The target is the UPF0235 protein AKJ09_03430 from Myxococcota.

Target sequence: MKLVEKDGAVRIEVHAKPRAKKSRIVGIRGDAVEVSLAAPPVDGAANEELVRTLAKVLDVAKRQIQFVRGEGSRTKLLSVTGLSADEIALKLTRATES

Starting antibody Fv, numbered sequentially along each chain: VH: EVQLQESGAELMKPGASVKISCKATGYTSDHSRLEWIKQRPGHSLEWIGEISLDGDIIYYNEKVKGKVTFTADASSNTAYMQLSSLTSEDSAVYYCARLYGRHSYWGQGTTLTVSS VL: DIELTQSPATLSVTPGDSVSLSCRASQSVEFGVHWYQQKSHESPRLLIKYVSSRLSGIPSRFSGSGSGTDFTLSINSVETEDFGVYFCQQVYKIPPTFGGGTKLDIK

Backbone model:
């Protein structure tokens, strides 16, 4: 998992898996975090569910999560404010254990 | 700023059940996470588990499985911890806490006394 | 569960002294260590998260260091309000576990 601190935020590469039964952090694969989403793969729906899922896992407000690029792609780059890279890494790793 | 208000002290008999509450006021959201911490007199702190206020995320310490049940009410921003089949080992102060950003917020503690 | 061992159990000092409190984990917890202070009859207070990140309002005389299995809380020039018990906690694996504490007493 590659976490990049830039401009007061932490950037996270995400691989989205829509049409799942449950939204969760599936695992860490190389530089990216794999996230399953209980949402259809249409724009807006999957992106909203991704932000909701990450906000819950990271214990942050949805507005602290922004897309940097890849909104229309399964491979996305997101930014998170209000947490360090270390905090994010531990929270995501903990979420895969449940 | 967040404030956490716990329910009052409890005096209970062995074998009973009790439900302790923690009401959050101030800046919170439905998925805000609260932790429960146990401290017996003269002992260290023990993590019991955590719950989000929407009830979607729950983690228990394996040692309390079958003893403790967490619930939450998002509409009142209140988390609950129920302890069942009480024994003297459950006599302790129980804290709820929230770590968010560069702040930590603690309830005042709920003293539970279990005696025959 | 990951066991944390704190030493010394008690440390008696005069205000103005500088001290270091030790926390050792039974296995690597990387940087997943927090430090708490608890004064008599009070709720705990988180001082430092993730080894070295002070929380808001925590005086700069508190600092943390270490990685892996060995961690230190340093208090530079102890003040009278610093007496109490200090706990380390690992947050690397569930369940998060606490050390047994170090009591900082006035000499």
């Amino acid at each position: 998992m590659k976490l990049v601190e830039k401009d007061g935020a932490v950037r996270i590469e995400v691989h989205a898996k829509p049409r799942a039964k449950k939204s969760r952090i599936v695992g860490i694969r190389g530089d990216a975090v794999e996230v399953s989403l209980a949402a259809p793969p249409v724009d807006g729906a999957a992106n909203e569910e991704l932000v909701r899922t990450l906000a819950k896992v990271l214990d942050v407000a949805k507005r602290q999560i922004q897309f940097v690029r890849g909104e229309g792609s399964r491979t996305k780059l997101l930014s998170v404010t209000g947490l360090s890279a270390d905090e994010i890494a531990l929270k995501l790793t903990r979420a895969t254990e449940s | 700023e967040v404030q956490l208000q716990e329910s009052g002290a409890e005096l209970m008999k062995p074998g009973a059940s009790v439900k302790i509450s923690c009401k959050a006021t101030g800046y919170t959201s439905d998925h805000s996470r609260l932790e429960w911490i146990k401290q017996r007199p003269g002992h260290s702190l023990e993590w019991i588990g955590e719950i989000s206020l929407d009830g979607d995320i729950i983690y228990y310490n394996e040692k309390v499985k079958g003893k403790v049940t967490f619930t939450a009410d998002a509409s009142s921003n209140t988390a609950y911890m129920q302890l069942s089949s009480l024994t003297s080992e459950d006599s302790a102060v129980y804290y709820c806490a929230r770590l968010y950003g560069r702040h930590s917020y603690w309830g005042q503690g709920t003293t539970l006394t279990v005696s025959s | 569960d990951i066991e944390l061992t704190q030493s010394p159990a008690t440390l008696s000092v005069t205000p103005g002294d500088s001290v270091s409190l030790s926390c050792r984990a039974s296995q690597s917890v990387e940087f997943g260590v927090h430090w708490y202070q608890q004064k008599s009859h009070e709720s705990p207070r988180l001082l430092i998260k993730y080894v070295s990140s002070r929380l808001s309002g925590i005086p700069s005389r508190f600092s943390g260091s270490g990685s892996g299995t060995d961690f230190t809380l340093s208090i530079n020039s102890v003040e009278t309000e610093d007496f109490g018990v200090y706990f380390c906690q690992q947050v690397y694996k569930i369940p998060p576990t606490f050390g047994g504490g170090t009591k900082l007493d006035i000499k």

Every structure described here, and every gain, loss or lack of change in binding, is computed rather than measured.

Variant heavy Ser32Lys is predicted to be a severely compromised binder compared with the starting design. The original serine, in CDR-H1, only grazes target Asp59. A lysine might seem a natural partner for that carboxylate, but the variant cannot be placed on the target with any confidence, so its contacts offer no explanation. One possibility is that a long, charged side chain fits poorly at this point in the loop. The serine stays.

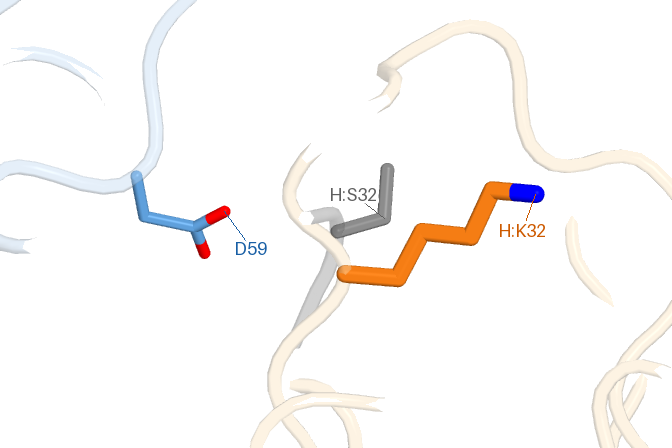
Heavy Ser32Lys beside target Asp59, with the old side chain in gray, the new one in orange and the target in blue. Each close-up shows one of several predicted models, with close polar atoms joined by dashes; the text follows the consensus of the predictions, so the two can differ.

Heavy Asp56Glu leaves the binder's modelled hold on the target about as it was. In CDR-H2, the aspartate forms a salt bridge with target Lys56. Glutamate preserves that bridge and, being longer by a methylene group, also rests against the lysine. The charge pair appears to tolerate either length, and the added contact brings no evident benefit. The starting design remains the best so far.

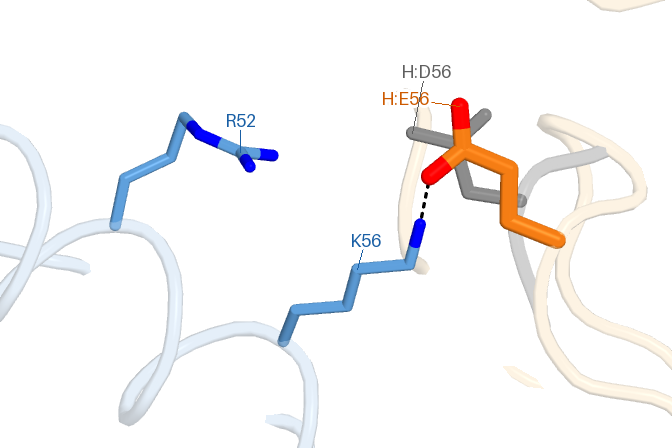
Heavy Asp56Glu with target Arg52 and Lys56.

The light Tyr50Arg change is predicted to hurt binding badly. This CDR-L2 tyrosine lies against Glu87 and Leu90 on a target helix, whereas the arginine variant yields no reliable bound structure. Although arginine could in principle pair with the glutamate, a flexible, charged side chain is probably a poor replacement for a ring that covers nonpolar surface. The substitution is dropped.

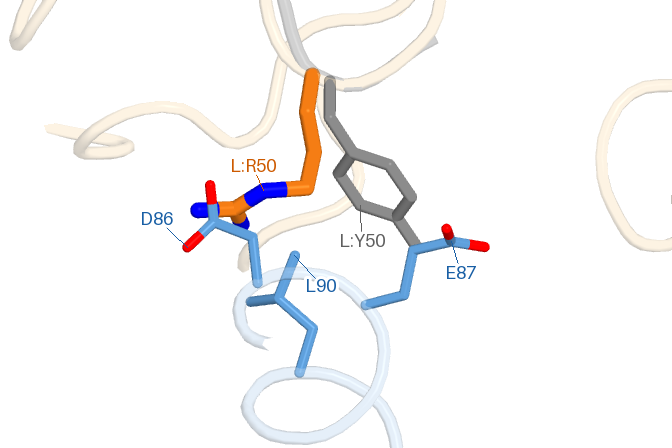
Light Tyr50Arg, overlaid on the earlier design's pose, with target Asp86, Glu87 and Leu90.

Variant light Ile94Glu behaves in the predictions as a much weaker binder than the starting design. The isoleucine, in CDR-L3, presses against target Arg94. Arginine has a hydrocarbon stem and a flat head group, both of which can accept nonpolar neighbours, so an opposite charge is not automatically its best partner. Loss of that packing may explain the result, although the glutamate variant has no trustworthy pose to confirm it. Isoleucine is retained.

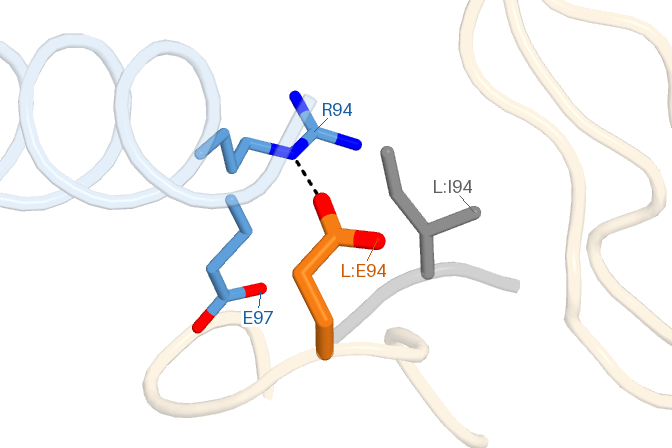
Light Ile94Glu with target Arg94 and Glu97.

Heavy Ser29Tyr makes the computed hold on the target far tighter. Serine at this CDR-H1 position has no persistent contact with the target. Tyrosine lies along the target loop formed by Asp59, Val60 and Ala61, hydrogen bonding to the backbone of Asp59 and Val60 and to the Asp59 side chain. Elsewhere, heavy Tyr59 loses contact with target Ser98. The gain plausibly comes from having a side chain large enough to reach the loop, though this comparison cannot separate packing from hydrogen bonding. The variant becomes the best design so far.

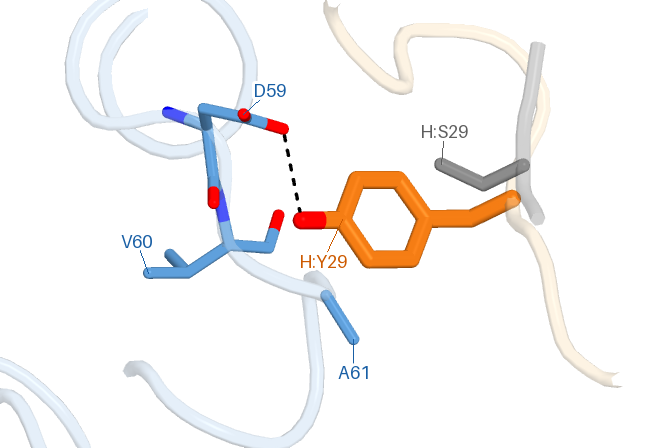
Heavy Ser29Tyr with target Asp59, Val60 and Ala61.

The heavy His31Thr change sharply reduces predicted binding relative to that design. The CDR-H1 histidine spans the end of a target helix and the following loop, touching Ala55 and Lys56 and hydrogen bonding to the backbone of Ala55 and Val60. Threonine keeps only the contact with target Lys56. Its short, branched side chain presumably cannot bridge backbone groups as the imidazole ring does. Histidine stays in place.

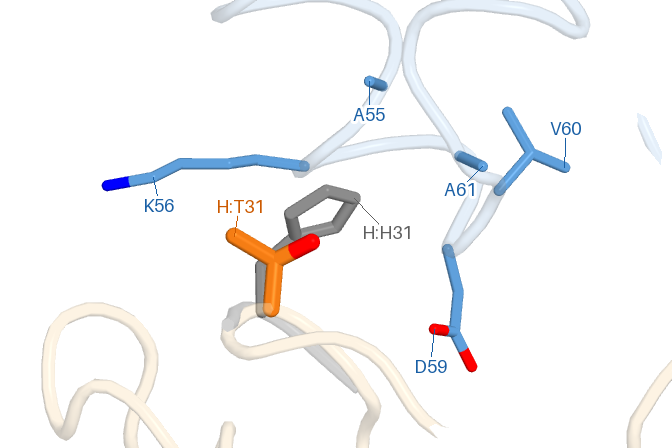
Heavy His31Thr with target Ala55, Lys56 and the Asp59 to Ala61 segment.

Variant light Tyr50Phe is modelled as an improved binder. In the best design so far, the tyrosine rests only against target Glu87, while phenylalanine covers Asp86, Glu87 and Leu90. Heavy Tyr59 also regains its contact with target Ser98. Removing the hydroxyl may let the ring settle more fully onto the helix. Taken with the arginine result, this suggests that the site prefers a nonpolar ring despite its acidic residues. The substitution is carried forward alongside heavy Ser29Tyr.

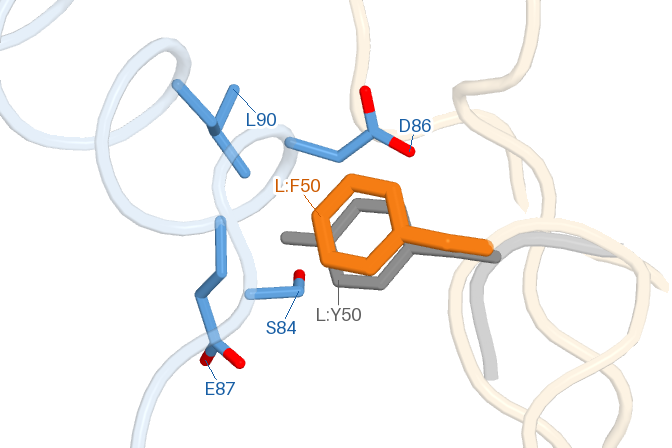
Light Tyr50Phe with target Ser84, Asp86, Glu87 and Leu90.

Heavy Tyr29His leaves the expected grip on the target essentially unchanged. Histidine still lies along target Asp59, Val60 and Ala61 and keeps the hydrogen bonds to Asp59, but not the one to the Val60 backbone. Meanwhile, heavy Tyr100 gains packing against target Asp59, and heavy Tyr27 loses its hydrogen bond to target Arg63. A smaller ring seems to cover this loop adequately, but it offers no advantage, and tyrosine is kept.

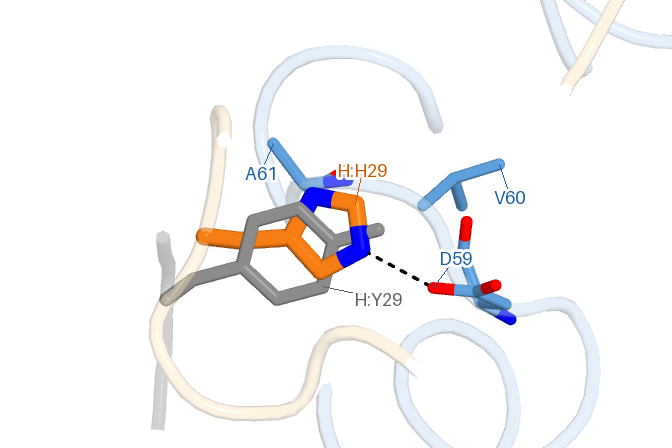
Heavy Tyr29His with target Asp59, Val60 and Ala61.

The heavy Arg98Ala change does great harm to computed binding. From CDR-H3, the arginine forms a salt bridge with target Asp59, whereas alanine makes no lasting contact with the target. New packing between light Lys49 and target Glu87 does not make up the difference. The size of the loss suggests that the charge pair at target Asp59 anchors the interface, and the alanine is not adopted.

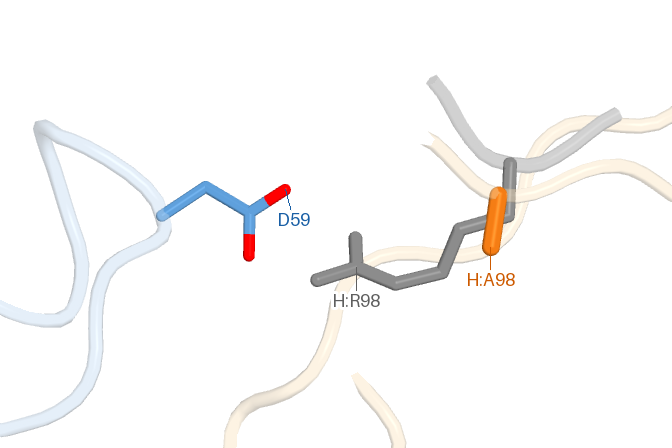
Heavy Arg98Ala with target Asp59.

Variant heavy Arg98Lys is predicted to be a weaker binder than the best design so far. Lysine preserves the salt bridge to target Asp59, which is consistent with a smaller penalty than alanine incurs. Positive charge thus seems to supply only part of what is needed. The broad guanidinium group of arginine may meet the carboxylate with better reach or geometry than a lysine amine can. Arginine remains.

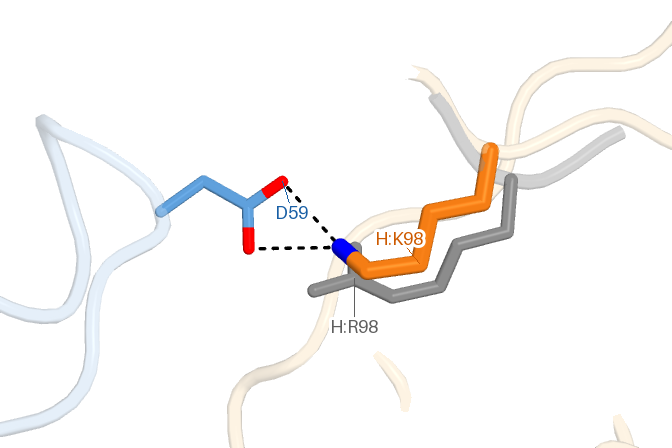
Heavy Arg98Lys with target Asp59.

Light Val91Ser loosens the modelled hold on the target. This CDR-L3 valine touches target Leu90 with its side chain while its backbone hydrogen bonds to target Arg94. Serine retains the backbone bond but gives up the leucine contact. The likely cost is the loss of hydrophobic packing, which a small polar side chain cannot provide, and valine is kept.

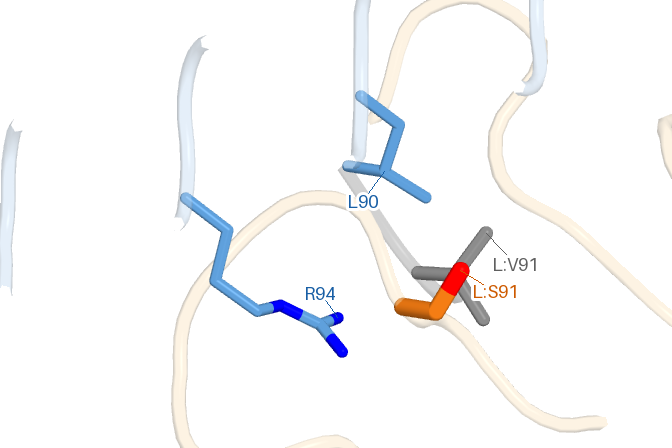
Light Val91Ser with target Leu90 and Arg94.

The heavy Ser32Arg change is expected to hurt binding. Like serine, arginine only brushes target Asp59 and forms no salt bridge with it, while nearby heavy Tyr27 loses its hydrogen bond to target Arg63. Since lysine also fares poorly here, a long cationic side chain may disturb CDR-H1 without gaining a useful partner. The position remains serine.

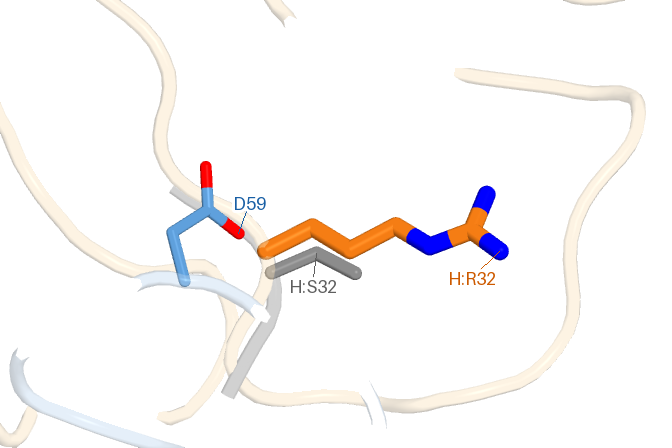
Heavy Ser32Arg with target Asp59.

Variant light Tyr92Arg behaves, by prediction, much like the best design so far. The CDR-L3 tyrosine makes only glancing contact with target Leu90, and arginine does little more, skimming both Leu90 and Glu97. That such different side chains give similar results suggests a peripheral position with little influence on recognition. The substitution is not carried forward.

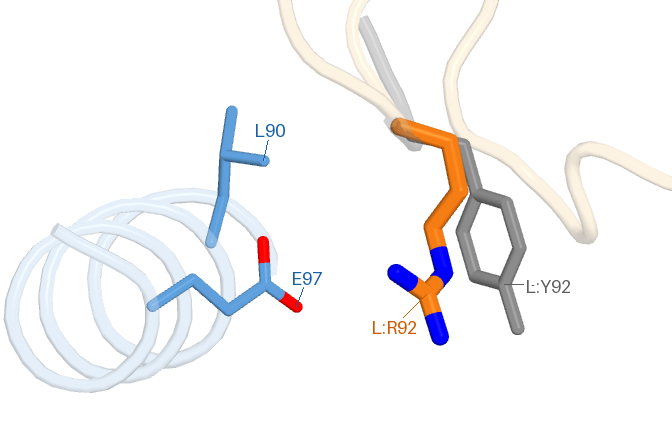
Light Tyr92Arg with target Leu90 and Glu97.

Heavy Tyr100Thr tightens the predicted hold on the target. For all its size, the CDR-H3 tyrosine has only marginal contact with target Asp59 and Gln64. Threonine sits against Asp59 and hydrogen bonds to it, and the backbone of neighbouring heavy Gly101 gains a hydrogen bond to target Glu87. A compact side chain may allow the loop to fit more closely while placing a hydroxyl within reach of the aspartate. This substitution joins heavy Ser29Tyr and light Tyr50Phe in the best design so far.

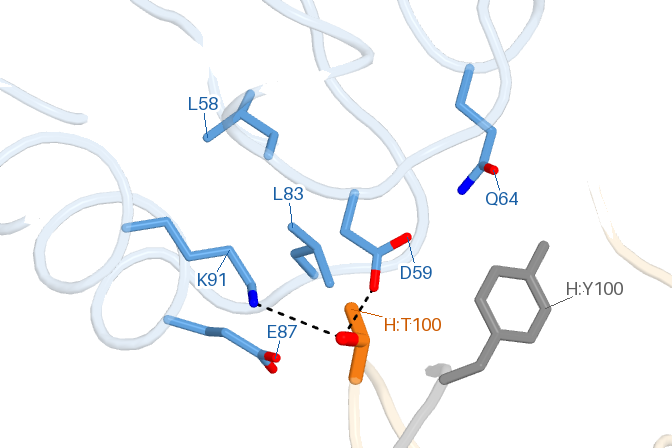
Heavy Tyr100Thr with surrounding target residues, including Asp59, Gln64 and Glu87.

The light Ile94Val change is neutral for computed binding. Valine leans on target Arg94 as isoleucine does, and a salt bridge between heavy Glu50 and that arginine, seen in the starting design, reappears. Set beside the large loss with glutamate at light position 94, the result suggests that nonpolar character matters more here than exact length. Isoleucine stays.

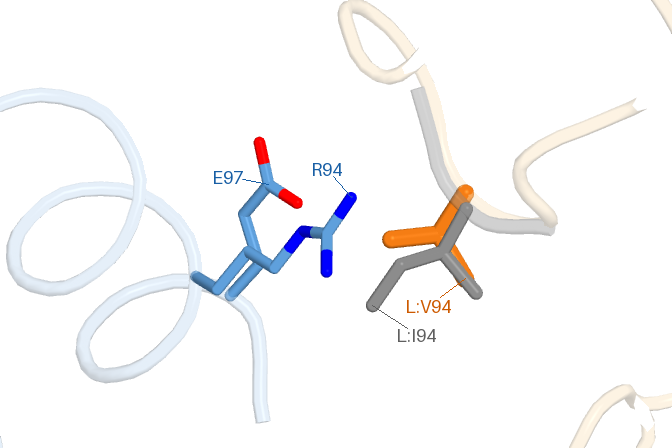
Light Ile94Val with target Arg94 and Glu97.

Variant heavy Tyr29Asn is modelled as roughly equivalent to the best design so far. Asparagine keeps the contact with target Ala61 but lacks the tyrosine's packing and hydrogen bonds at Asp59 and Val60. Those interactions therefore appear less important than the structure alone would imply, and reaching Ala61 may be enough. Tyrosine is retained.

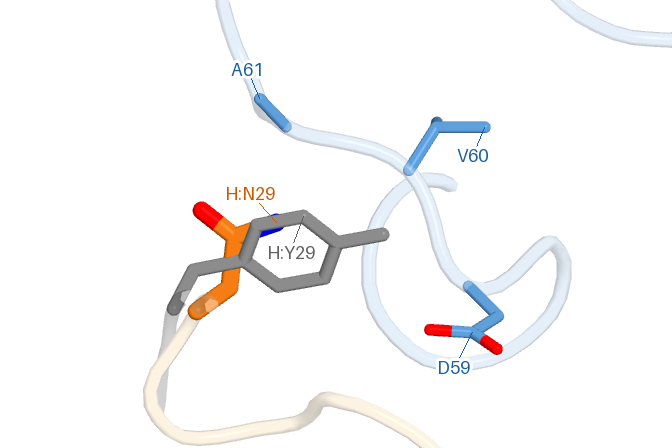
Heavy Tyr29Asn with target Asp59, Val60 and Ala61.

Heavy Gly101Phe leaves the binder with a looser predicted hold. The new ring in CDR-H3 reaches target Gly82, Leu83 and Ser84, but the backbone hydrogen bond from glycine to target Glu87 disappears. Heavy Thr100 also loses both its hydrogen bond and its packing with target Asp59. Accommodating the ring probably shifts the loop, trading well-placed interactions for less valuable surface contact. Glycine is kept.

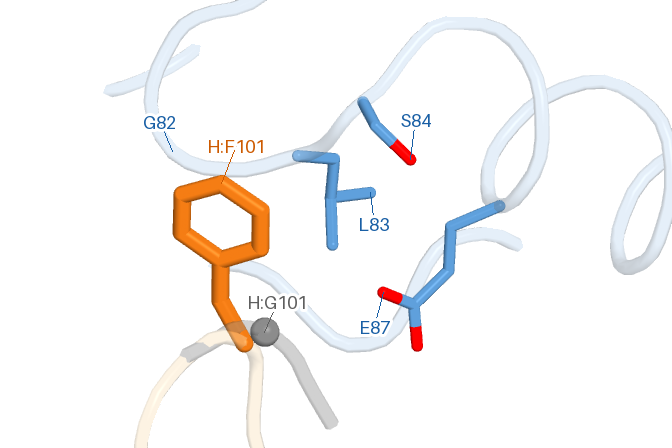
Heavy Gly101Phe with target Gly82, Leu83, Ser84 and Glu87.

The heavy Tyr29Leu change makes little difference to expected binding. Leucine nestles against target Val60 and Ala61 without any of the tyrosine's hydrogen bonds. Elsewhere, heavy Glu50 gains a salt bridge to target Arg94 and heavy Thr100 a hydrogen bond to target Lys91, which may offer some compensation. Tyrosine, histidine, asparagine and leucine all touch target Ala61, so this shared contact is the simplest explanation for their advantage over serine. Leucine is not adopted.

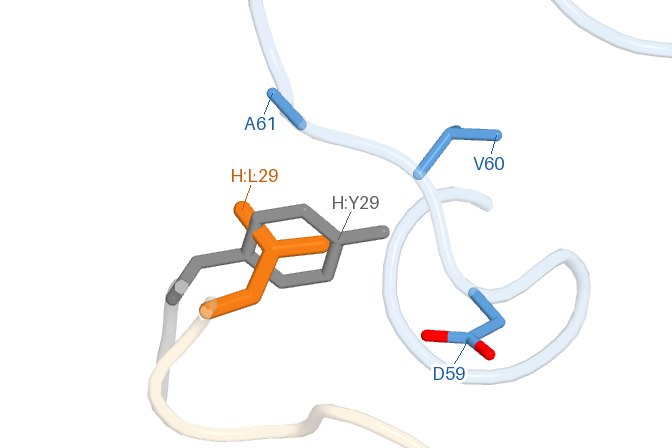
Heavy Tyr29Leu with target Asp59, Val60 and Ala61.

The best design overall combines heavy Ser29Tyr, heavy Tyr100Thr and light Tyr50Phe. It is predicted to bind far better than the starting design, and its interface is modelled with confidence.

Final sequence: VH: EVQLQESGAELMKPGASVKISCKATGYTYDHSRLEWIKQRPGHSLEWIGEISLDGDIIYYNEKVKGKVTFTADASSNTAYMQLSSLTSEDSAVYYCARLTGRHSYWGQGTTLTVSS VL: DIELTQSPATLSVTPGDSVSLSCRASQSVEFGVHWYQQKSHESPRLLIKFVSSRLSGIPSRFSGSGSGTDFTLSINSVETEDFGVYFCQQVYKIPPTFGGGTKLDIK

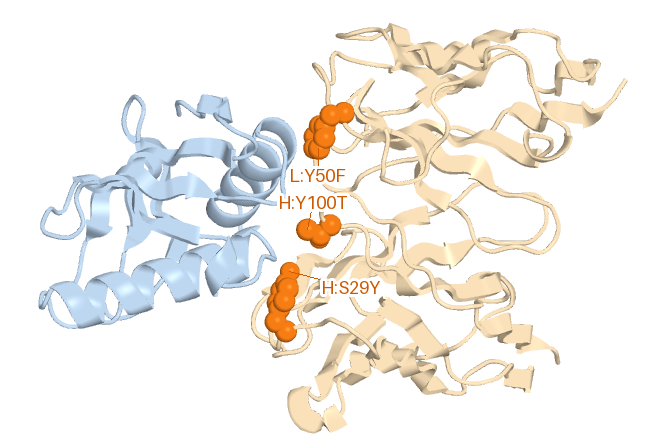
The whole final complex, with the target in pale blue, the binder in pale orange and the side chains that differ from the start as orange spheres.

The predictions favor a binder whose heavy chain closely surrounds target Asp59 and the adjoining loop. Arginine is preferred at heavy 98 for the salt bridge, a compact hydrogen bonding threonine at heavy 100, and glycine at heavy 101, where the backbone meets target Glu87. Histidine at heavy 31 ties into the target backbone. Heavy 29 appears to need enough reach to touch target Ala61, with aromatic, amide and aliphatic side chains all serving. Heavy Asp54 and Asp56 pair with target Lys56, and glutamate does about as well at heavy 56.

On the light chain, the predictions favor nonpolar packing against the target helix that carries Asp86, Glu87, Leu90 and Arg94. This means phenylalanine at light 50, valine at light 91, and isoleucine or valine at light 94, while light 92 accepts either tyrosine or arginine. They disfavor shortening heavy His31 or Arg98, making light 91 small and polar, and putting a bulky ring at heavy 101. They also weigh against adding a charge merely because an opposite one lies nearby, as with lysine or arginine at heavy 32, arginine at light 50 and glutamate at light 94.